# Fitting a nanobody to an HPt domain

How can one binder satisfy a surface that mixes charge with grease? This mostly helical site on a Propionivibrio HPt (histidine-containing phosphotransfer) domain-containing protein sets arginines and glutamates among aromatic rings and a methionine. Charged groups need partners or water, while nonpolar ones favor burial.

Target sequence: MNEVKQDAAVRQQESAGTTSTSSALASLRRIRIDEALARFGGDQERYIHWLIEFTEHGPNAAAQIRQAITNGTIDAATKLAHALKGRTGMLGMGELHAICQTLELALRSGDPPLMWLEELETAVDEMRAQITTALGPGR

Starting nanobody: QVQLVESGGGLVQPGGRLRLSCAASGFPDDDYFMQWYRQSPGTERELVAAIFGGDGSTDYGDSVKGRFTISRDNAKTTVYLEMNSLKPEDTATYYCSAFDPDKDYWGRGTQVTVSS

Numbering runs sequentially along each chain, not by an antibody scheme, and every swap is in the binder. All structures and outcomes here are computed, not measured, so real binding may differ. Each mutant is built on, and compared with, the best design so far.

## The central contacts

Q: What is the predicted verdict on F33Y, T58F and D59F together: tighter, looser or the same binding?

A: Looser, with no reliable pose. Originally, binder F33 rests on target M90, T58 grazes target W50, and D59 bonds to target R46 and W50. Phenylalanine cannot replace that salt bridge, a plausible cost, but no single swap can be blamed.

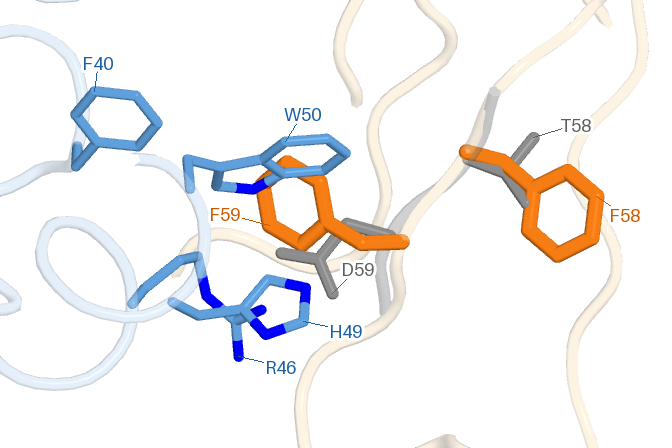
D59F and T58F, overlaid on the earlier pose near target F40, R46, H49 and W50, with old side chains gray, new ones orange and target residues blue. Dashes in these pictures mark polar contacts in a single prediction; the discussion ignores those that don't recur across predictions.

Q: Is tighter or looser binding expected after D31T, D55A and F99V?

A: Looser, again without a trustworthy pose. Binder D31 lay against target H82, D55 paired with target R87, and F99 covered target R39, G89 and M90. Losing a charge and a broad ring could both matter. The starting design stays.

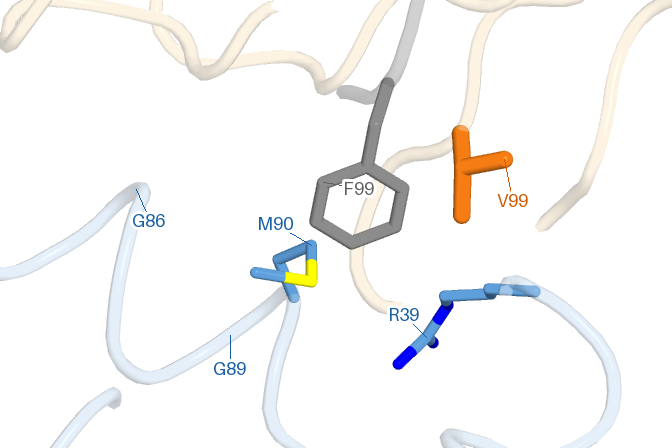
F99V beside target R39, G86, G89 and M90.

Q: What is the modelled binding consequence of T58S, F99Y and P101D?

A: Improvement, and all three carry forward. In CDR3, Y99 keeps the ring's packing and adds a hydrogen bond to the target's G89 backbone. D101 gives up proline's contact with target H97 and only brushes K85, while S58 remains peripheral.

The pose also shifts: binder Q35 bonds to the target's R39 backbone, L47 meets target F40, and D59 loses its hydrogen bond to target W50. The credit belongs to the set.

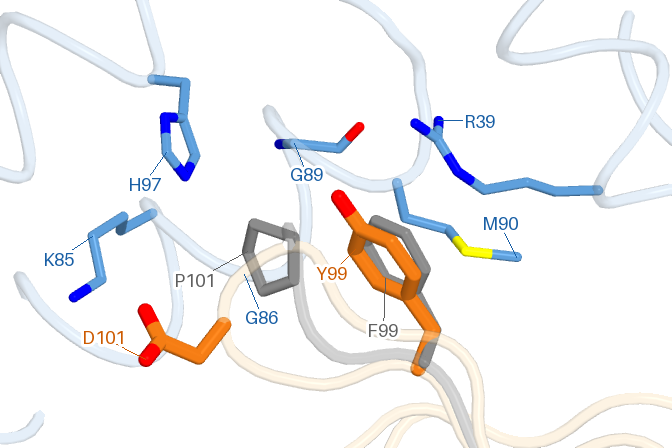
F99Y and P101D near target R39, K85, G86, G89, M90 and H97.

## CDR1 and CDR2 against the helices

Q: Is predicted binding preserved, improved or reduced following D31S?

A: Improved, so S31 stays. Both aspartate and serine sit against target A83, so the contacts offer no explanation. A small neutral group may be easier to place beside a methyl than a carboxylate is.

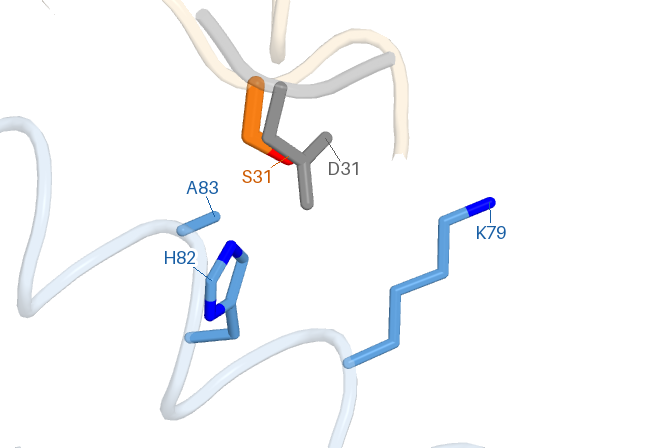
D31S near target K79, H82 and A83.

Q: Should S57A weaken or strengthen binding in the model?

A: It weakens it greatly and is dropped. Either residue packs against target W50, which leaves the loss unexplained. Serine's hydroxyl bonds to target R87 in the starting pose, however, so its polarity probably matters.

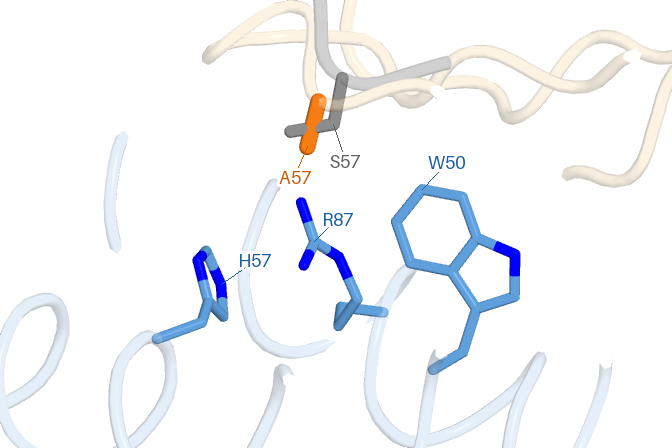
S57A among target W50, H57 and R87.

Q: What is the computed verdict on D30N, F33V and F52D: tighter, looser or the same?

A: Much looser, with no dependable pose, and the mutant is discarded. Binder D30 had no lasting contact, but F33 covered target W50 and M90, and F52 covered target W50 and R87. Removing both rings probably strips away central packing, though their separate roles are untested.

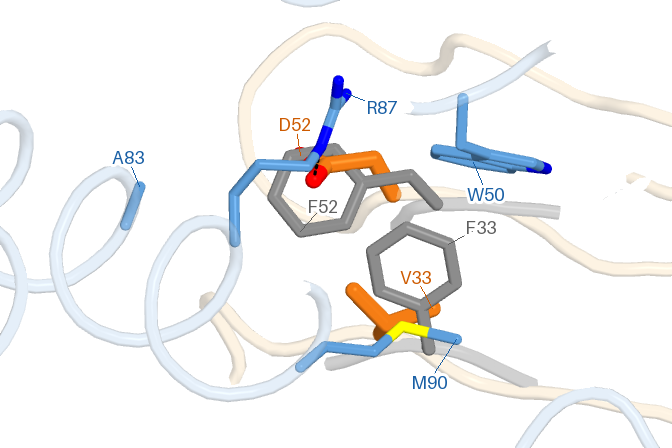
F52D and F33V beside target W50, A83, R87 and M90.

Q: Tighter or looser predicted binding after G54A?

A: Tighter, and A54 is kept. Glycine made no steady contact, whereas the new methyl just reaches target A83. Binder F52 gains target G86, and Y99 trades packing on target G89 for a hydrogen bond to R39. Alanine may help by steadying CDR2.

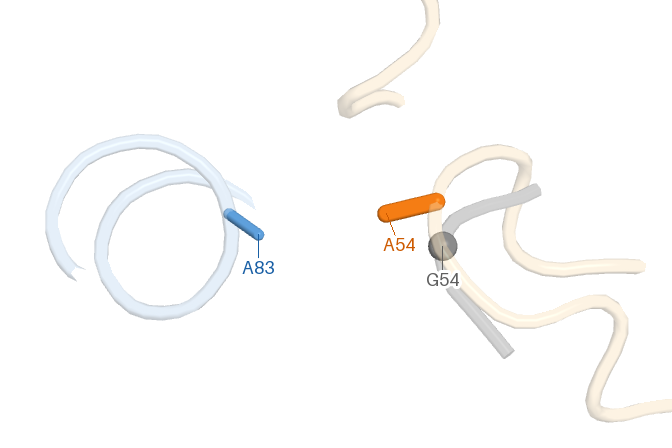
G54A next to target A83.

## Loop edges and charges

Q: Which word describes the expected effect of D102E on binding?

A: Decline, so D102 stays. This CDR3 aspartate has no regular partner, and the longer glutamate only skims target H97. So small a change in contact does not account for the result.

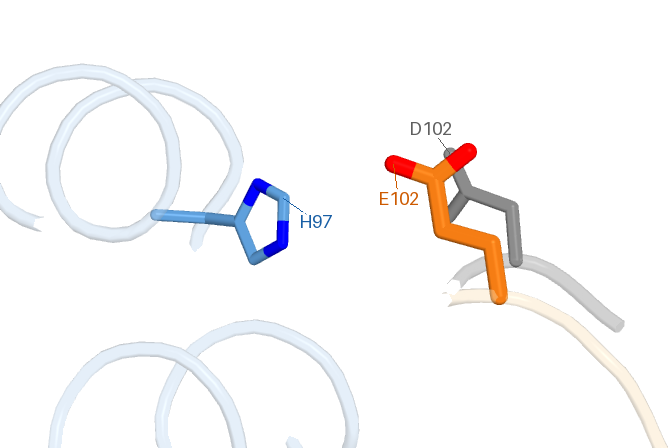
D102E near target H97.

Q: Does the model find binding preserved, improved or reduced with D55S?

A: Sharply reduced, and D55 is retained. Its salt bridge to target R87 dwindles to a faint touch from serine. Binder D29 also loses target H82, and new packing by F33, F52 and Y99 does not compensate. The charge pair appears to anchor CDR2.

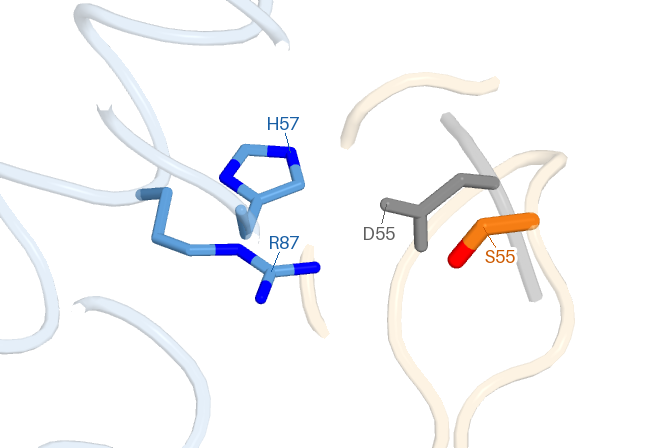
D55S near target H57 and R87.

Q: Are P28I, Y32A and G53L predicted to weaken or strengthen binding?

A: They strengthen it, and all three are adopted. None of these positions makes steady contact with the target, before or after. Binder F52 does exchange packing on target G86 for W50, so the set may work indirectly by reshaping CDR1 and CDR2.

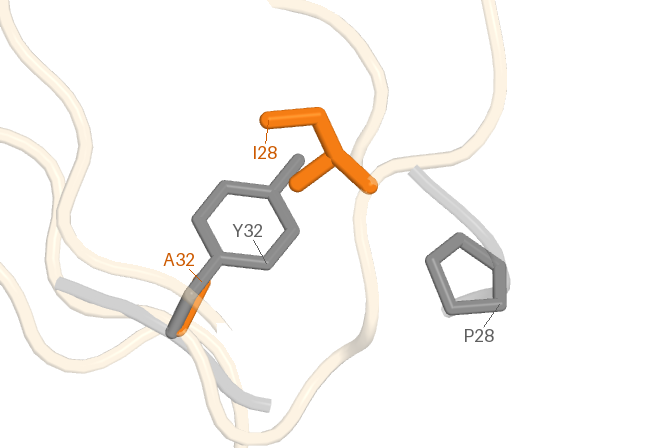
P28I and Y32A, with the old binder overlaid on the new pose and no target residue near enough to draw.

## Around target W50 and H97

Q: What verdict does the prediction give S58V: tighter, looser or the same?

A: About the same, so S58 remains. Serine and valine both merely graze target H49 and W50, suggesting that this side chain is too peripheral for polarity to count.

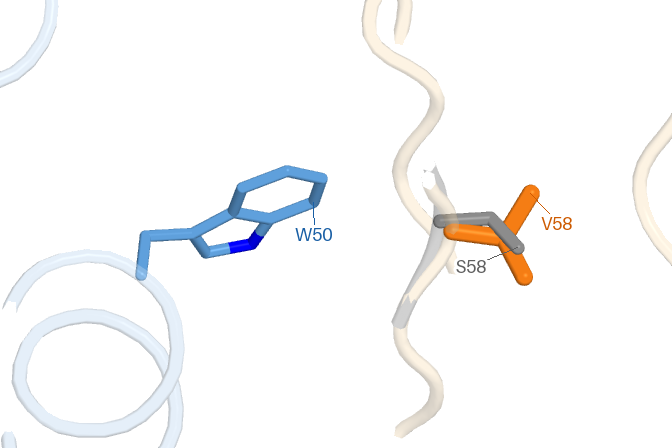
S58V beside target W50.

Q: Is modelled binding tighter or looser after S58F?

A: Neither, really, and serine stays. F58 makes a hydrogen bond to target H49, but through its backbone, and the ring brings no evident benefit. This tolerance hints that the earlier mutant containing T58F suffered from its other swaps, although the background differed.

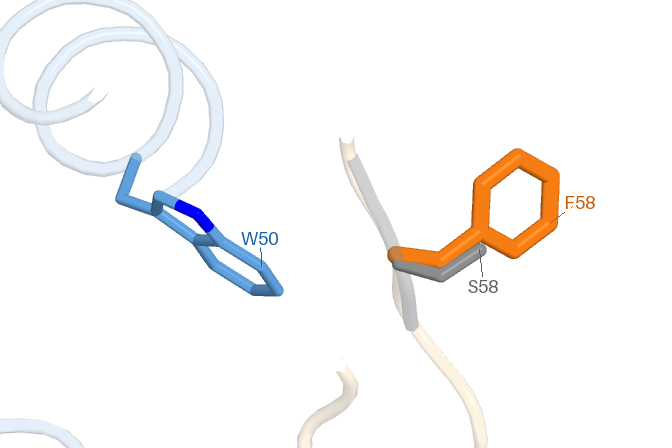
S58F beside target W50.

Q: How would you sum up the predicted binding effect of D29Y, D55E and S57W?

A: A steep decline, so none is kept. Y29 still touches target H82 but lacks aspartate's hydrogen bond. E55 preserves the salt bridge to target R87 and adds a bond to H57. W57 packs on target W50 and R87, losing serine's hydrogen bond to the latter.

Binder Q35 and Y37 also lose bonds to the target backbone, despite a new salt bridge from D101 to target K85. The extra bulk may unseat the binder, but the swaps cannot be separated.

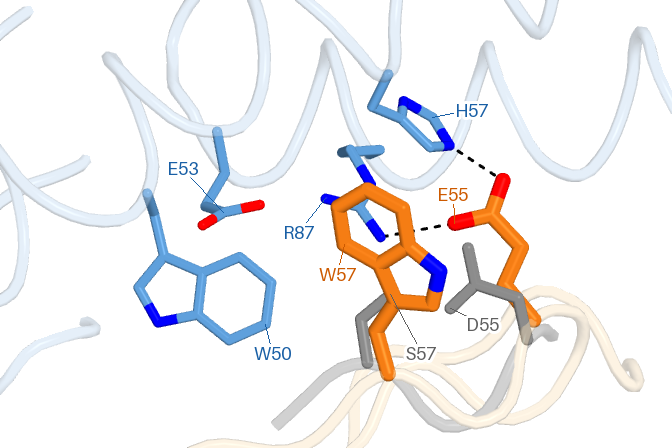
S57W and D55E among target W50, E53, H57 and R87.

Q: In the present background, is computed binding preserved, improved or reduced by D102E?

A: Roughly preserved, and D102 stays. Glutamate now packs on target H97, where aspartate has no steady contact. Taken with the earlier decline, this suggests that reaching that histidine offers little.

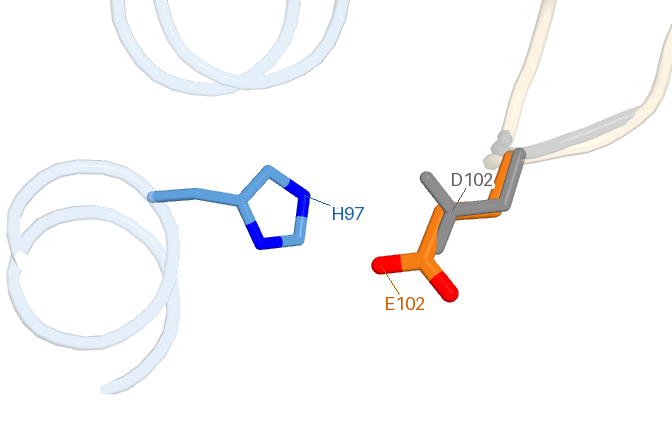
D102E beside target H97.

Q: Would you expect D59E to weaken or strengthen modelled binding?

A: It weakens it markedly and is rejected. Glutamate keeps the salt bridge to target R46 and adds a hydrogen bond to W50, but no longer packs on H49. Binder Y37 loses its hold on target R39 and G41, bonding to R46 instead, and F33 leaves target R87. One extra methylene seems enough to disturb the surrounding fit.

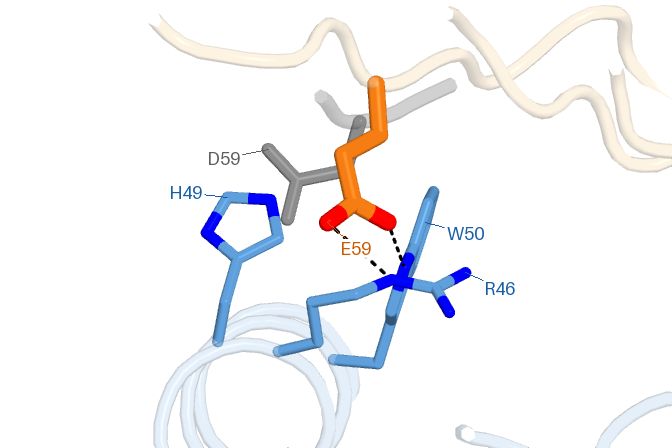
D59E among target R46, H49 and W50.

## What the target wants

The best design overall carries P28I, D31S, Y32A, G53L, G54A, T58S, F99Y and P101D. It is predicted to bind far better than the start, with a confidently modelled interface.

Final nanobody: QVQLVESGGGLVQPGGRLRLSCAASGFIDDSAFMQWYRQSPGTERELVAAIFLADGSSDYGDSVKGRFTISRDNAKTTVYLEMNSLKPEDTATYYCSAYDDDKDYWGRGTQVTVSS

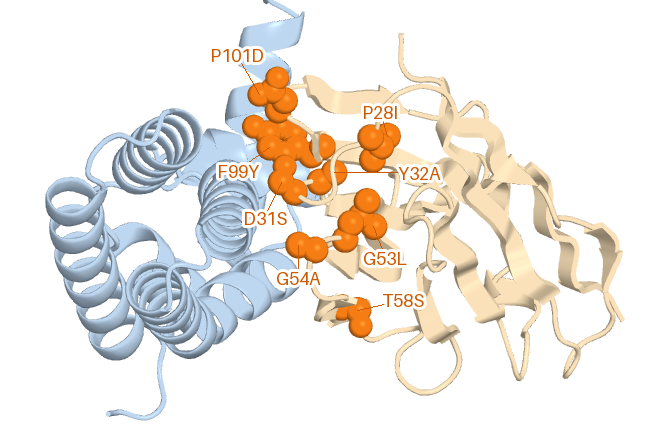
The final complex, with the target pale blue, the binder pale orange and side chains changed from the start as orange spheres.

The predictions favor aspartates at binder positions 55 and 59, paired with target R87 and R46, and a small hydroxyl at 57. They also favor rings at 33, 52 and 99 over the target's W50, R87, M90 and R39, though that evidence comes from combined swaps. Binder D29 bonds to target H82, while Q35 and Y37 hold the target backbone around R39.

At the edges, small neutral residues suit positions 31 and 54, position 58 is permissive, and lengthening 102 brings no predicted gain. The models argue against neutralizing D55, lengthening D59, removing the S57 hydroxyl or stripping out the central rings, and an added contact is no guarantee of a better fit.